Computed Effects of Single Substitutions in a 65-Residue Minibinder Against an ABM Domain-Containing Protein

The target is an ABM domain-containing protein from Actinomycetes; the sequence shown may be one domain of it.

Target sequence: MAPITTIVHFQVPAENVERFLDFWKASFLHVMTVQPGLIGGTIHRGIDEDGPHQFINVARWESARALQDGLRATGRALHHEGVEVAQVFRELGVTVSQDDYTEEVHYSPASDPSLVGA

Starting binder sequence: NVLGVDLTNTGYSPTQFFMIWLELYSFIRQNAGDPEAVAEAYRDLEELDRAREESLREFLRRHGQ

Predicted starting complex, target first:
Amino acid sequence: MAPITTIVHFQVPAENVERFLDFWKASFLHVMTVQPGLIGGTIHRGIDEDGPHQFINVARWESARALQDGLRATGRALHHEGVEVAQVFRELGVTVSQDDYTEEVHYSPASDPSLVGA
Amino acid sequence: NVLGVDLTNTGYSPTQFFMIWLELYSFIRQNAGDPEAVAEAYRDLEELDRAREESLREFLRRHGQ
Repeated sequence: MAPITTIVHFQVPAENVERFLDFWKASFLHVMTVQPGLIGGTIHRGIDEDGPHQFINVARWESARALQDGLRATGRALHHEGVEVAQVFRELGVTVSQDDYTEEVHYSPASDPSLVGA
Repeated sequence: NVLGVDLTNTGYSPTQFFMIWLELYSFIRQNAGDPEAVAEAYRDLEELDRAREESLREFLRRHGQ
């Protein structure tokens, strides 16, 4: 099964950016990082303060099944901890969307750059 | 259903399924004193879960050659 990259887009009002990030770190990291099918992820902050998305979470999962199972397990863990994600997002004015991708082309830096013109 | 949302839409993204789950669990926590409402919310979770599984099967058909 092919790995899936998810990009979760968060639109966050400027006055709530730090409160959102603190909430996200406190609530999601400890449950997401223990999901068996998670390869890894990074939450990114937008460079442009006036941009449409203040944050994106980019995560790689082993498969579409792993992604679905991981989110389901994350949701159950948040419930058992009593975390009110939906209410907090509403109070902070956060909107969320997601796009999913398969890996098409992998590339990385060359090991030993050739001489110019070589 | 307790949220009044479409629980059968296999076209939801994984995040959309996830957010509906969170809303249903929030409803359960807020209505713990109403066993009938809680029972309905758990049936809603089961229905949503069937849609999620079908959504995954559809995805695999489209991309799993």

Every structure and every outcome described here comes from a structure prediction model; no binding has been measured in an assay.

1. Trial 1 applies F18S, in helix 1 of the binder, to the starting design, which serves as the first working design. The variant is less likely to bind, by the model, and F18 stays. In the working design, F18 packs against target residues F28, L71, T74 and G75. S18 gives up all of these and forms a hydrogen bond to target Q98 instead, while the predicted pose shifts and P14 loses its packing on L67 and Q68. A small polar side chain probably cannot replace an aromatic one in this largely nonpolar pocket.

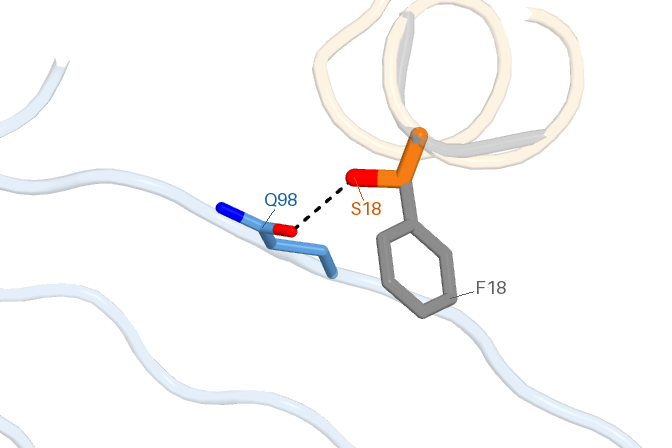
F18S, with the old binder laid onto the new pose: the old side chain is gray, the new one orange, and target residue Q98 blue. Each close-up shows one of several predicted models, with close polar atoms joined by dashes; the text follows the consensus of the predictions, so the two can differ.

2. Trial 2 tests S13A, in the loop just before helix 1. Computed binding goes down, so serine is kept. S13 makes only marginal contact with target Q98, and A13 makes no lasting contact at all. The larger changes are nearby: the pose shifts, the hydrogen bond from the T15 backbone to Q98 is lost, and F18 no longer packs on G75, although Y12 gains packing on D100. The direct contacts of residue 13 are too slight to explain the result.

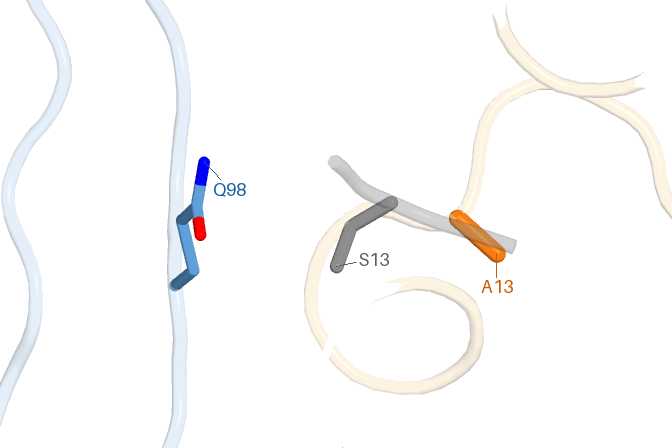
S13A, drawn with target residue Q98.

3. Trial 3 introduces L22F in helix 1. The variant is expected to be a much weaker binder, and the working design keeps L22. The leucine packs on target residues L78 and V85; F22 retains both and adds G75. Neighboring W21 also gains packing on G75 and R76, but P14 loses Q68 and R29 loses its packing on H79. Extra contact does not help here, perhaps because the larger ring crowds this part of the interface.

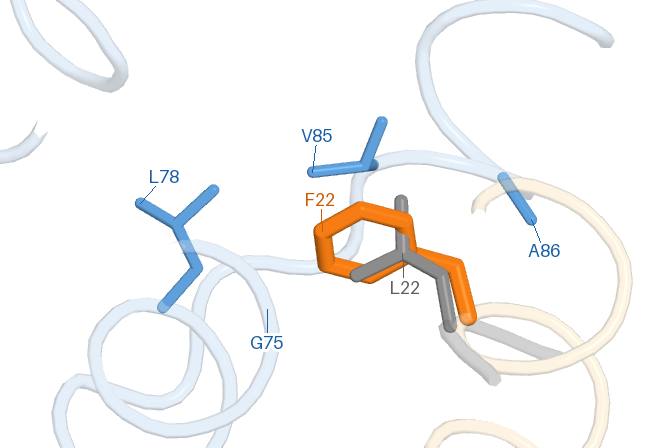
L22F, drawn with target residues G75, L78, V85 and A86.

4. Trial 4 makes the conservative substitution R29K, further along helix 1. Predicted affinity decreases, and R29 remains. The arginine is a hub: it hydrogen-bonds to target H79 and to the backbone of V83, forms a salt bridge with E84, and packs on H79 and G82. K29 keeps the positive charge but has only fleeting contact with H79, G82 and E84. Lysine has fewer hydrogen-bonding groups than arginine, which may be why it cannot hold this network together.

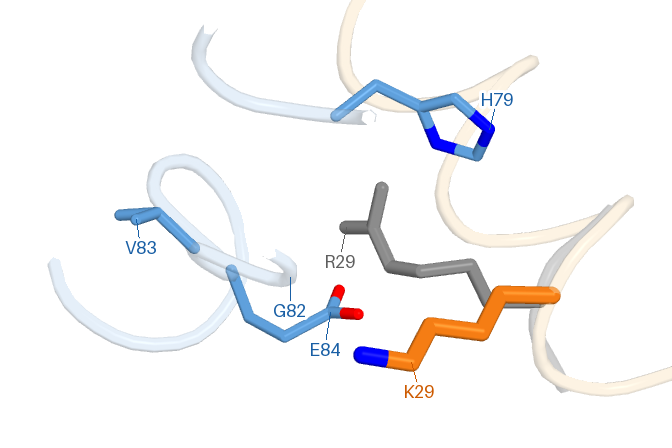
R29K, drawn with target residues H79, G82, V83 and E84.

5. Trial 5 places an aromatic residue beside that hub with Q30Y. By the model, this variant is far less likely to bind, and Q30 is retained. The glutamine only grazes target residues E84 and Q87, whereas Y30 packs on Q87. W21 also gains contacts with G75 and R76, yet R29 loses its packing on H79 and G82. The bulkier side chain may cost more at R29 than it earns at Q87.

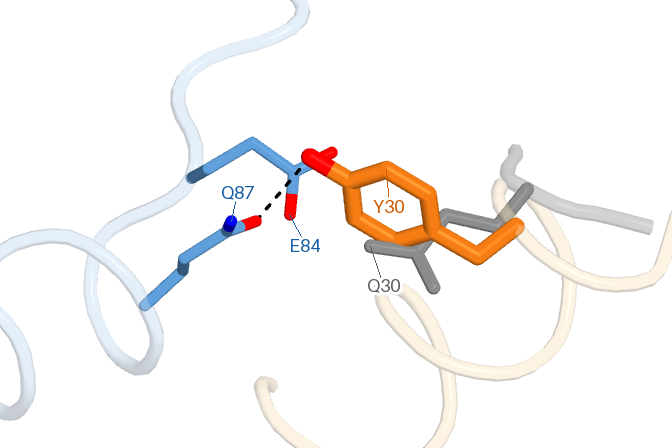
Q30Y, drawn with target residues E84 and Q87.

6. Trial 6 examines S26R, at a helix 1 position facing target E84. Computed binding goes down sharply, and the substitution is not carried forward. S26 hydrogen-bonds to E84. R26, despite its opposite charge, makes only slight contact with that residue, and binder residue E23 loses both its packing on A86 and its salt bridge with R90. The new positive charge may disturb the pairing between E23 and R90.

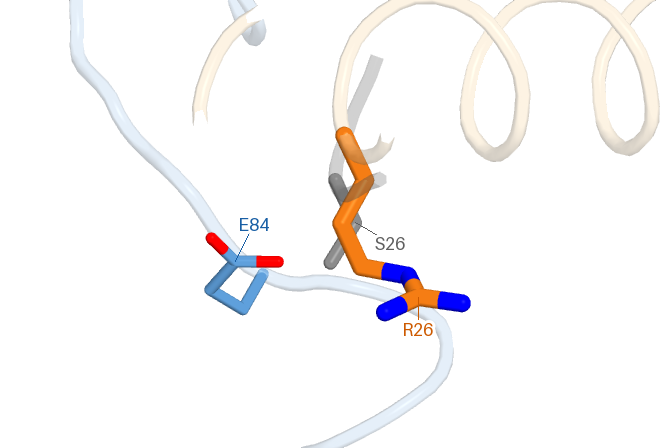
S26R, drawn with target residue E84.

7. Trial 7 reverses a charge in helix 1 with E23R. The result is a much weaker predicted binder, so the working design retains E23. The glutamate packs on target A86 and forms a salt bridge with R90; R23 has no steady contact with the target. P14 also loses its packing on Q98. Two positive charges would be expected to repel each other here, a likely reason for the large drop.

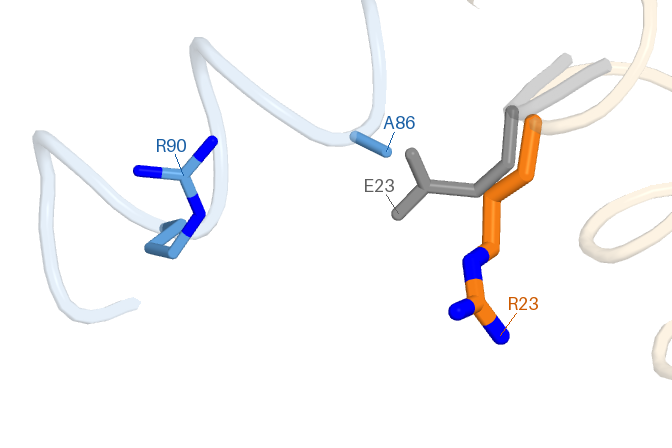
E23R, drawn with target residues A86 and R90.

8. Trial 8 replaces an aromatic residue in helix 1 through Y25L. Predicted affinity decreases by a large margin, and Y25 stays in place. The tyrosine packs on target H79, while L25 packs on G75 instead. W21 gains contact with G75, but L22 loses L78. Leucine lacks the aromatic ring and hydroxyl of tyrosine, so it is probably a poorer partner for the histidine.

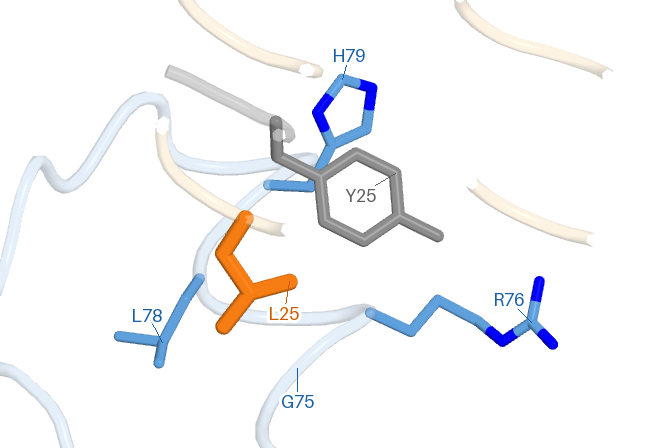
Y25L, drawn with target residues G75, R76, L78 and H79.

9. Trial 9 moves to helix 2 with L60E. This variant is more likely to bind, by the model, and E60 enters the working design. L60 has no steady contact with the target, whereas E60 forms a salt bridge with target R65, a residue already paired with binder E53. P14 loses its packing on Q98, so the gain is not free of cost. The added opposite charge near R65 plausibly accounts for the improvement.

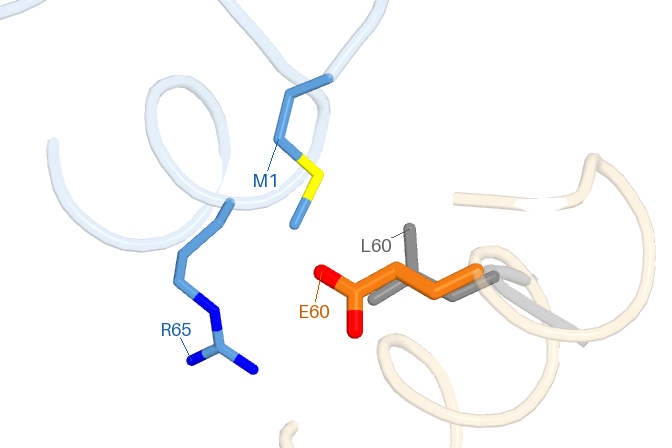
L60E, drawn with target residues M1 and R65.

10. Trial 10 trims a neighboring helix 2 side chain with F59L. It is expected to be a weaker binder than the working design, which keeps F59. The phenylalanine packs on target residues I4 and A64; L59 still reaches A64 but not I4. Elsewhere, L22 loses its packing on G75. The smaller side chain probably fills this nonpolar patch less completely.

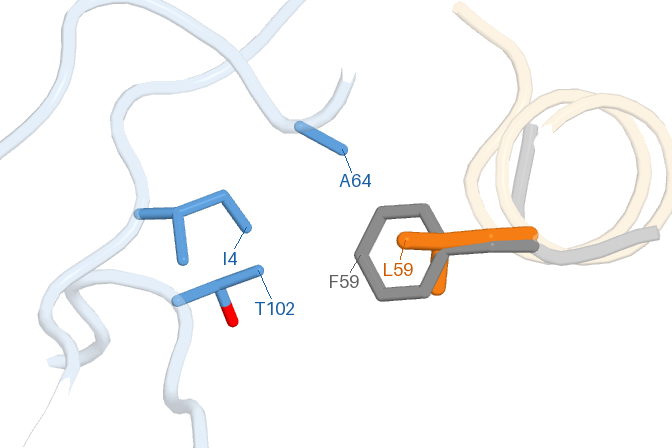
F59L, drawn with target residues I4, A64 and T102.

11. Trial 11 returns to position 22, this time with L22A. Computed binding goes up, and A22 joins E60 in the working design. L22 packs on target residues G75, L78 and V85, while A22 makes only light contact with V85 and A86. In exchange, P14 packs on Q98, T15 on V96 and M19 on F89. Alanine may relieve crowding and let these neighbors settle closer, a reading that also fits the large loss seen with phenylalanine.

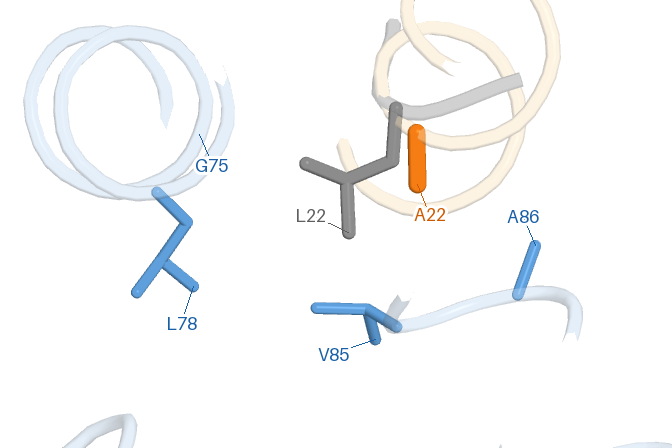
L22A, drawn with target residues G75, L78, V85 and A86.

12. Trial 12 revisits position 26 with S26F. Predicted affinity is essentially unchanged, and S26 is kept. The serine's hydrogen bond to target E84 gives way to packing by F26 on E84 and Q87. Around it, A22 gains A86 and F18 gains V85, while M19 loses A86 and Y25 loses G75; R29 exchanges its hydrogen bond to the H79 side chain for one to the H79 backbone. These gains and losses appear to balance.

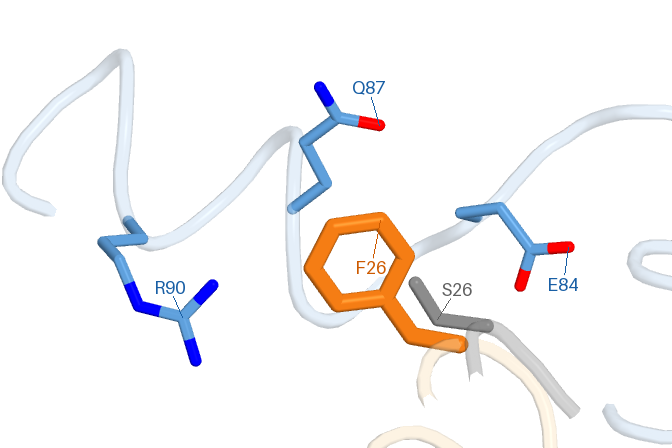
S26F, drawn with target residues E84, Q87 and R90.

13. Trial 13 puts a charge in helix 2 with F59R. The variant is less likely to bind, by the model, and F59 remains. Both side chains pack on target A64. Y25 gains a hydrogen bond to R72, but R29 loses its packing on G82 and R52 loses its packing on R72. A charged group is probably less at ease than an aromatic ring beside this nonpolar surface.

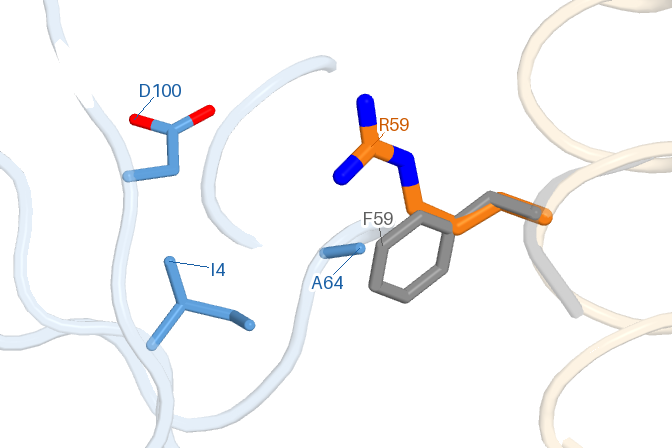
F59R, drawn with target residues I4, A64 and D100.

14. Trial 14 exchanges a large aromatic residue in helix 1 for a small acid through W21D. The variant is predicted to be a stronger binder, and D21 is carried forward with A22 and E60. W21 packs on target residues L71 and R72; D21 only brushes R72. F18 gains packing on V85, while R29 loses G82 and R52 loses its salt bridge with D69. A negative charge near R72 may be favorable, but no salt bridge appears, so the contacts explain the gain only in part.

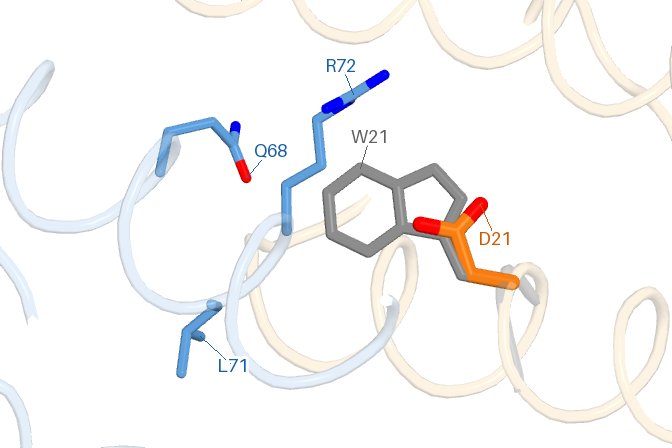
W21D, drawn with target residues Q68, L71 and R72.

15. Trial 15 tries R52Y in helix 2. Computed binding falls steeply, and the working design keeps R52. The arginine packs on target residues Q68 and R72, even though its charge matches that of R72. Y52 preserves both packing contacts, removes the like-charge pair and adds hydrogen bonds to the side chain and backbone of D69. R29 also trades a hydrogen bond to the V83 backbone for one to the H79 backbone. The listed contacts do not explain so large a loss.

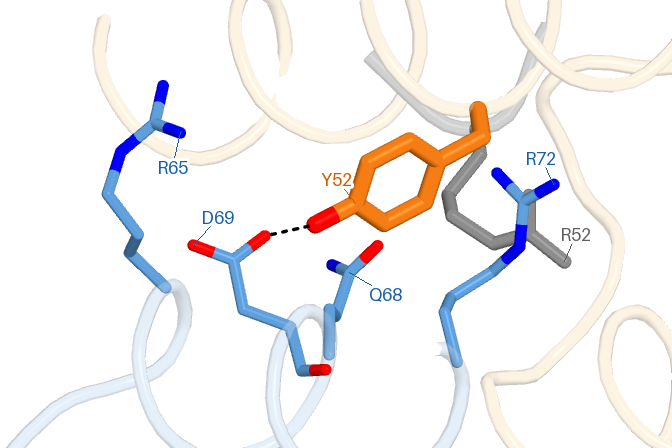
R52Y, drawn with target residues R65, Q68, D69 and R72.

16. Trial 16 shortens the acid at position 23 with E23D. The model sees next to no difference in binding, and E23 is retained. The glutamate packs on target A86 and pairs with R90; D23 keeps the salt bridge but loses the packing. Retaining the negative charge probably matters more here than the contact with A86.

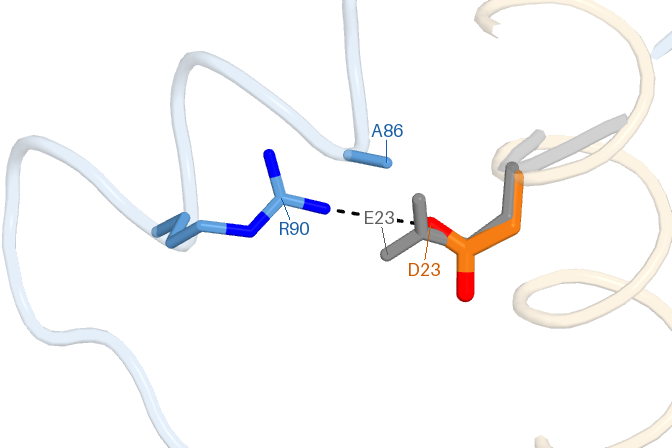
E23D, drawn with target residues A86 and R90.

The best design overall is the one carrying L60E, L22A and W21D. The model expects it to bind far better than the starting design and is confident in the predicted interface.

Final binder sequence: NVLGVDLTNTGYSPTQFFMIDAELYSFIRQNAGDPEAVAEAYRDLEELDRAREESLREFERRHGQ

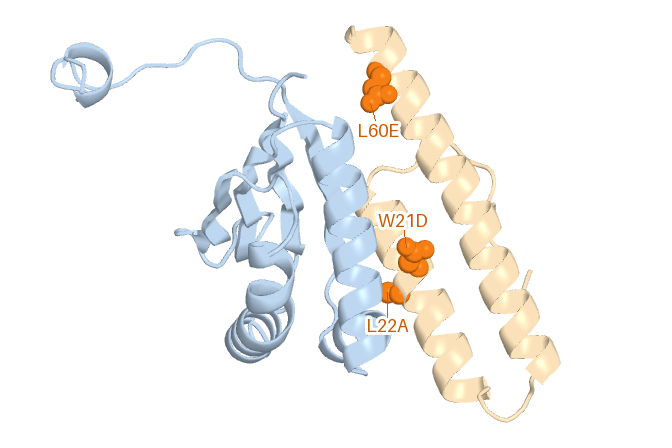
The whole final complex, with the target in pale blue, the binder in pale orange, and the side chains that differ from the start as orange spheres.

What this target wants from a binder, according to the predictions, is a helix 1 that combines nonpolar, aromatic and charged contacts, supported by a helix 2 rich in acids. At position 18, phenylalanine fills the pocket around F28, L71, T74 and G75, and serine is a poor substitute. Position 25 favors tyrosine over leucine beside H79. Position 59 favors phenylalanine over both leucine and arginine near I4 and A64.

Charge matters just as much. Position 23 needs an acid to face R90: glutamate and aspartate are nearly equivalent, while arginine is strongly disfavored. Position 29 favors arginine, whose contacts with H79, V83 and E84 lysine does not reproduce. Glutamate at position 60 can pair with R65. D49 and E53 also form salt bridges, with R72 and R65, but neither was varied.

Bulk is not always welcome. Position 22 favors alanine over leucine, and leucine over phenylalanine; position 21 favors aspartate over tryptophan, and position 30 glutamine over tyrosine. Position 26 accepts serine or phenylalanine but not arginine. Serine at 13 and arginine at 52 are also preferred to the alternatives tried, for reasons the contacts leave unclear. The predictions therefore favor keeping the aromatic anchors and matched charges, and avoiding positive charge near R90 and added bulk at position 22.